# Nanobody mutations against Acinetobacter surface-adhesin protein E-like domain-containing protein

Target sequence, possibly one domain of the protein: MSRVFLALILCSVCSVQASEWEYLGETNEFKYELDKQAIRKVATGYSTVGNNVTQFWVKKVVINDLSKDGLGIGDHTKTLLHINCNADLLGFKTEIKYKGTRVIDSYTAPYVKMEPIVPDTIGSSLAKVICN

Starting nanobody, numbered sequentially: QVQLQESGGGLVQPGGSLRLSCAASGRTSGILAMSWFRQAPGKEREFVAVAQVIRGRTFYADSVQGRFTVSRDDAKNTVYLQMNSLKPEDTAVYYCAIGLDDDDSEEFEYWGQGTQVTVSS

Every structure here, and every gain, loss or tie, is computed rather than measured.

## L100W and E106D

Problem: In the binder's CDR3, Leu100 grazes target Trp57, and the Glu106 backbone hydrogen-bonds to target Arg40. What happens with L100W and E106D?

Solution: Predicted affinity decreases sharply, and no reliable pose emerges to show which mutation is responsible. The starting design remains our reference.

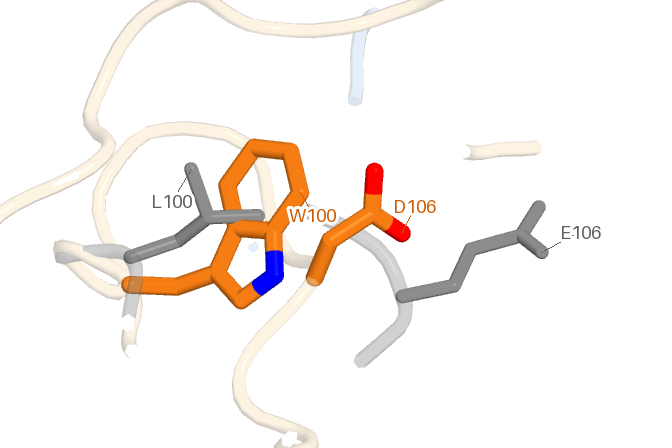
L100W and E106D, with old side chains gray and new ones orange; target residues, blue elsewhere, are too distant to appear. Dashes in these pictures mark polar contacts in a single prediction; some don't hold up in repeat predictions, and the text doesn't count them.

## D101S

Problem: CDR3's Asp101 forms a salt bridge with target Lys78, touches Ile96 and hydrogen-bonds to Tyr98. Can serine stand in?

Solution: D101S is expected to hurt badly. The mutant's placement is uncertain, but a short, neutral serine probably cannot sustain those interactions.

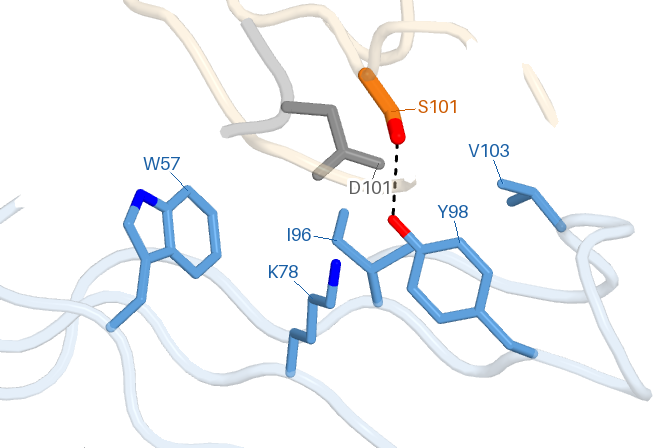
D101S with target Lys78, Ile96 and Tyr98.

## D101G

Problem: What if D101G removes that side chain from beside target Lys78, Ile96 and Tyr98?

Solution: Predicted affinity decreases steeply, leaving no dependable pose. Glycine presumably forfeits the same contacts and may loosen the loop.

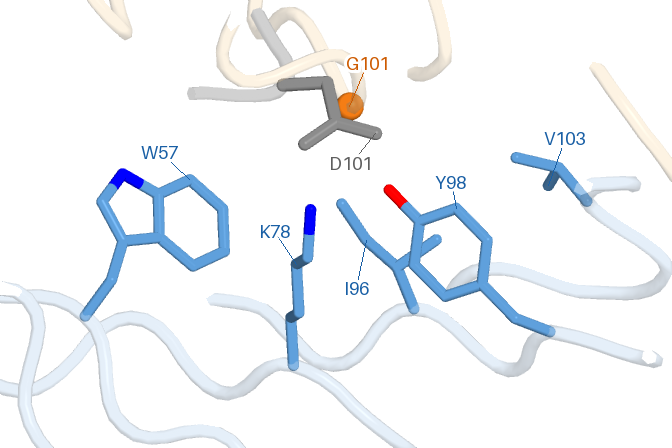
D101G with target Lys78, Ile96 and Tyr98.

## R55H

Problem: CDR2's Arg55 makes a salt bridge with target Asp105. How does R55H fare?

Solution: Predicted affinity is essentially unchanged, so the reference stays. Histidine still touches target Asp105 and hydrogen-bonds to the Ile104 backbone, perhaps offsetting the lost charge pair.

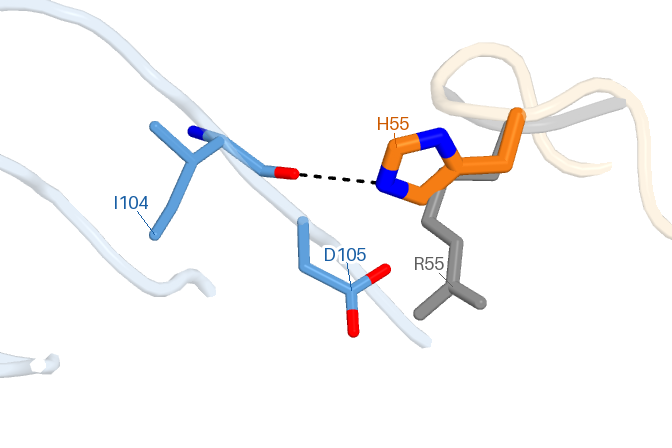
R55H with target Ile104 and Asp105.

## D101E and E109W

Problem: In CDR3, Asp101 pairs with target Lys78, and Glu109 with target Lys93. What follows from D101E plus E109W?

Solution: Together they are predicted to impair binding severely. The mutant has no trustworthy pose, and either the longer acid or the bulky, uncharged ring could be the cause.

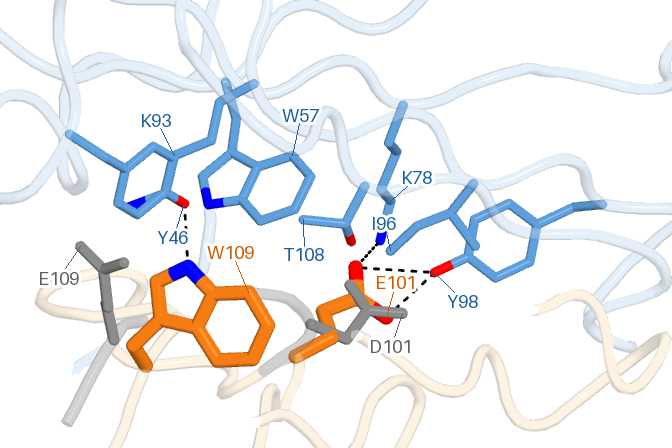
D101E and E109W with target Tyr46, Lys78 and Lys93.

## L32T and E109Y

Problem: CDR1's Leu32 rests against target Ile96, while binder Glu109 pairs with target Lys93. What do L32T and E109Y do?

Solution: They are expected to hurt greatly. The complex is poorly defined, though giving up both a hydrophobic contact and a salt bridge is a plausible cost.

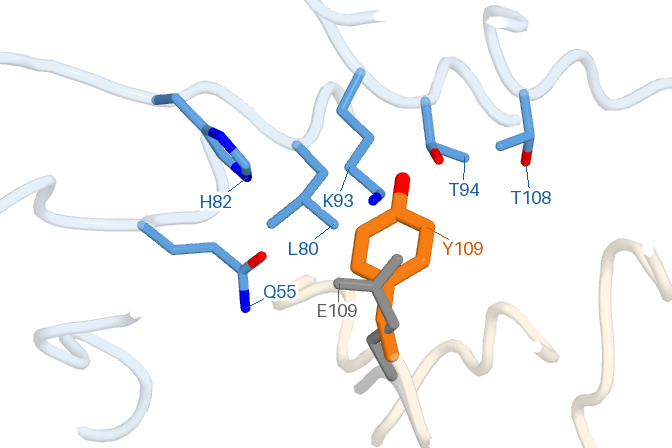
E109Y, overlaid on the reference pose, with target Leu80, Lys93 and Thr94.

## L32I

Problem: L32I moves the branch point of the binder side chain touching target Ile96. Does that matter?

Solution: The predicted effect is neutral, and the reference keeps leucine. Isoleucine also reaches Ile96, suggesting that either hydrophobic shape serves.

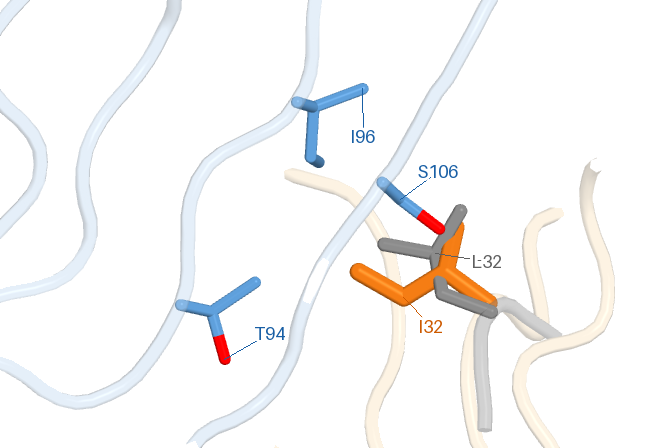
L32I with target Thr94, Ile96 and Ser106.

## A33N and I54A

Problem: CDR1's Ala33 meets target Thr108, and CDR2's Ile54 lies against target Val103 and Asp105. What if A33N enlarges one while I54A trims the other?

Solution: Predicted affinity decreases markedly, with no convincing pose. Crowding at binder position 33 or lost packing at 54 could each explain it.

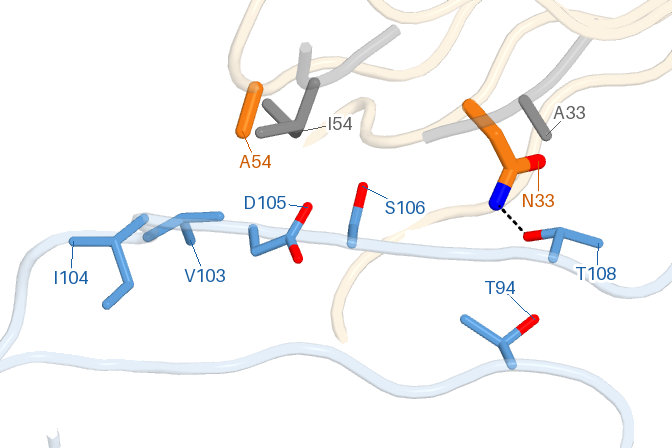
A33N and I54A with target Val103, Asp105 and Thr108.

## G99D and D101L

Problem: In CDR3, Gly99 has no lasting contact, while Asp101 engages target Lys78, Ile96 and Tyr98. What do you expect from G99D with D101L?

Solution: The pair is predicted to improve binding, and this mutant becomes the reference. Asp99 forms a salt bridge with target Lys93 and hydrogen-bonds to Thr108, while binder Leu101 keeps the Ile96 contact. Binder Glu106 gains a salt bridge to target Arg40, and binder Asp102 no longer sits near the like-charged target Asp35.

The new charge pairs may compensate for the old one, and leucine offers packing that serine and glycine lack. Neither mutation is tested alone, so their shares are unknown.

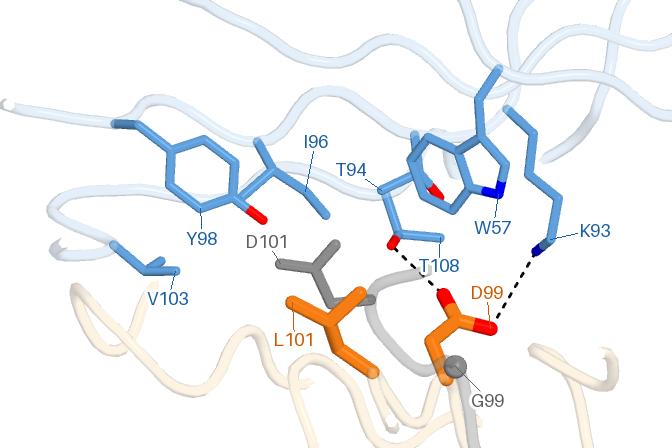
G99D and D101L with target Lys93, Ile96 and Thr108.

## R55N and E107Q

Problem: CDR2's Arg55 and CDR3's Glu107 form salt bridges with target Asp105 and Arg40, respectively. What happens when R55N and E107Q substitute neutral amides?

Solution: Predicted affinity increases greatly, and both mutations enter the reference. In a shifted pose, Asn55 hydrogen-bonds to target Asp105 and the Ser106 backbone. Gln107 touches target Leu80, hydrogen-bonds to Thr94, and uses its backbone to bond to Gln55. Framework Phe37 and Arg45 gain contacts, while binder Leu32 loses its own.

Amides both donate and accept hydrogen bonds, which may suit these polar strands, although the gain belongs to the pair.

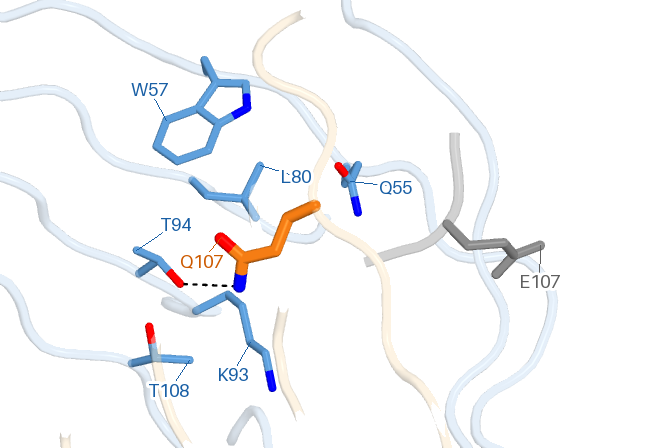
E107Q, with the parent overlaid on the mutant's pose, beside target Gln55, Leu80 and Thr94.

## Q52L and E109D

Problem: CDR2's Gln52 touches target Tyr107 and hydrogen-bonds to the Thr108 backbone. Binder Glu109 now touches target Thr44 and Tyr46 and bonds to the Gly45 backbone. How do Q52L and E109D fare?

Solution: They are predicted to impair binding heavily. No clear pose results, but leucine cannot make glutamine's hydrogen bond, and aspartate may fall short of the target loop.

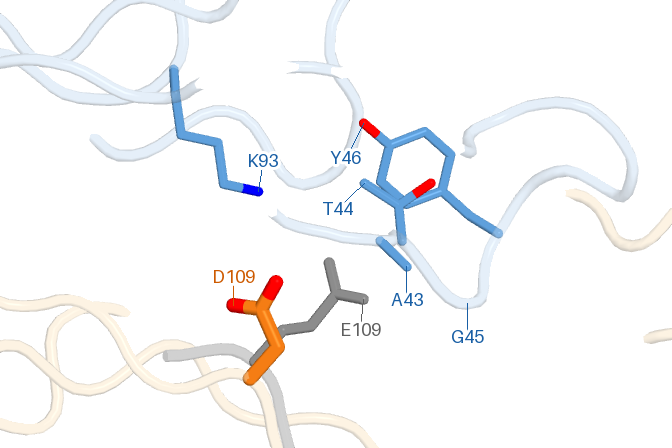
E109D, overlaid on the reference pose, with target Thr44, Gly45 and Tyr46.

## I54A and D99M

Problem: Binder Ile54 now lies against target Asp105 and Ser106, and binder Asp99 pairs with target Lys93 while touching Thr108. What about I54A with D99M?

Solution: Predicted affinity decreases substantially, and the mutant cannot be placed reliably. Reduced packing, the missing charge, or both may be responsible.

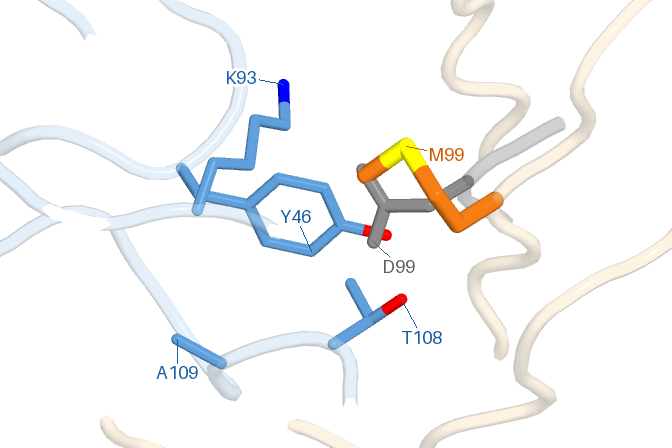
D99M with target Lys93 and Thr108.

## Q52D

Problem: Binder Gln52 reaches target Tyr107 and the Thr108 backbone. Is the shorter, charged side chain of Q52D a match?

Solution: This mutation is expected to hurt severely. The pose is unresolved, but aspartate has less reach and no amide donor, either of which could matter here.

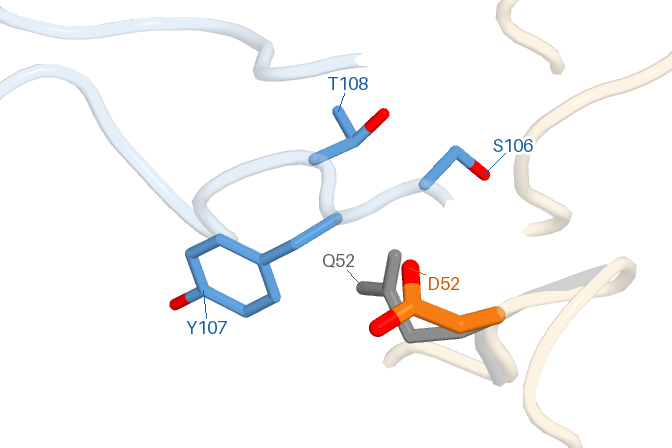
Q52D with target Ser106, Tyr107 and Thr108.

## I54H and Q107I

Problem: Binder Ile54 contacts target Asp105 and Ser106, and binder Gln107 engages target Gln55, Leu80 and Thr94. What do I54H and Q107I bring?

Solution: Predicted affinity decreases sharply. His54 keeps its neighbors, adds target Val103 and hydrogen-bonds to Ser106. Ile107 nestles against target Trp57, Leu80 and Thr94 without glutamine's hydrogen bonds, and some framework contacts disappear. Those losses may outweigh the added packing.

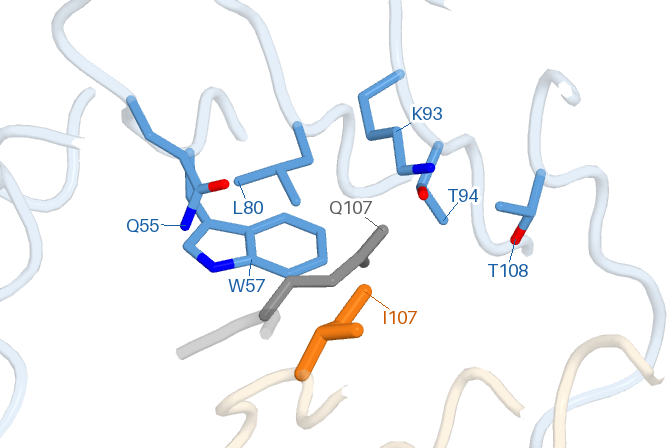
Q107I with target Trp57, Leu80 and Thr94.

## D99I and Q107A

Problem: Binder Asp99 pairs with target Lys93, and binder Gln107 hydrogen-bonds to target Gln55 and Thr94. What if D99I and Q107A make both nonpolar?

Solution: The combination is predicted to impair binding greatly. Ile99 touches target Lys93 and Ala107 touches target Trp57, but the salt bridge and hydrogen bonds vanish. Nonpolar contact seems a poor replacement.

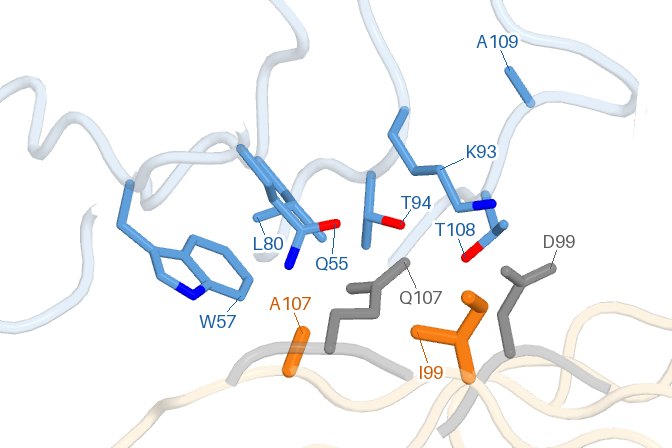
D99I and Q107A with target Trp57, Lys93 and Thr94.

## E106T

Problem: CDR3's Glu106 lies against target Arg40 in a salt bridge. What does E106T do?

Solution: It is expected to help, and joins the reference. Threonine stays against Arg40 and hydrogen-bonds to it. The contacts alone do not explain why this beats a salt bridge.

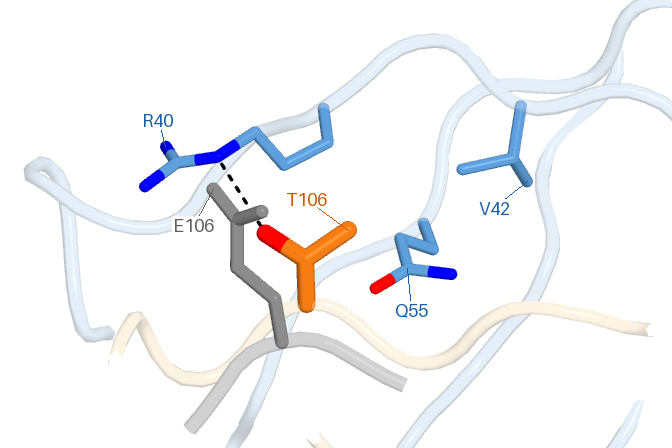
E106T with target Arg40, Val42 and Gln55.

## What does this target want?

The best design carries R55N, G99D, D101L, E106T and E107Q. Its interface is confidently modelled, and its predicted affinity is far above the starting nanobody's.

Final sequence: QVQLQESGGGLVQPGGSLRLSCAASGRTSGILAMSWFRQAPGKEREFVAVAQVINGRTFYADSVQGRFTVSRDDAKNTVYLQMNSLKPEDTAVYYCAIDLLDDDSTQFEYWGQGTQVTVSS

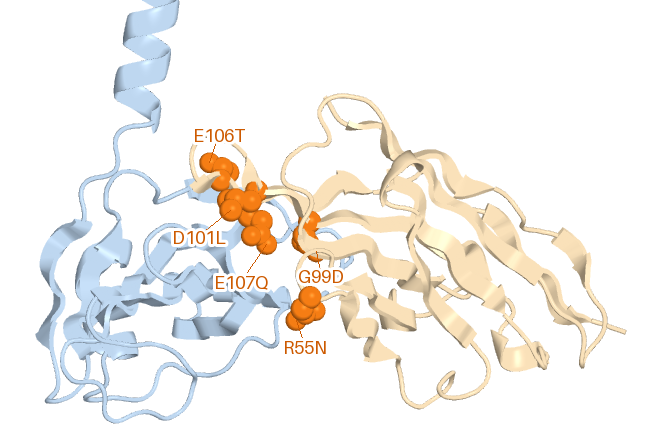
The final complex, with the target pale blue, the binder pale orange and mutated side chains as orange spheres.

Along the target strand from Asp105 to Thr108, the predictions favor CDR2 amides at 52 and 55 that hydrogen-bond to the backbone, with binder Ile54 and Phe59 packing alongside. In CDR3 they favor an acid at 99 facing target Lys93, leucine at 101, now against target Trp57, threonine at 106 beside target Arg40, and glutamine at 107 reaching target Thr94. Binder Glu109 links target Lys93 with the Thr44 to Tyr46 loop, while framework Phe37 and Phe47 cover target Pro110.

The predictions disfavor aspartate at binder position 52 and, in the starting design, serine or glycine at 101. They also argue against trimming Ile54, replacing Glu109, or making 99 and 107 nonpolar, though those warnings rest on paired mutations.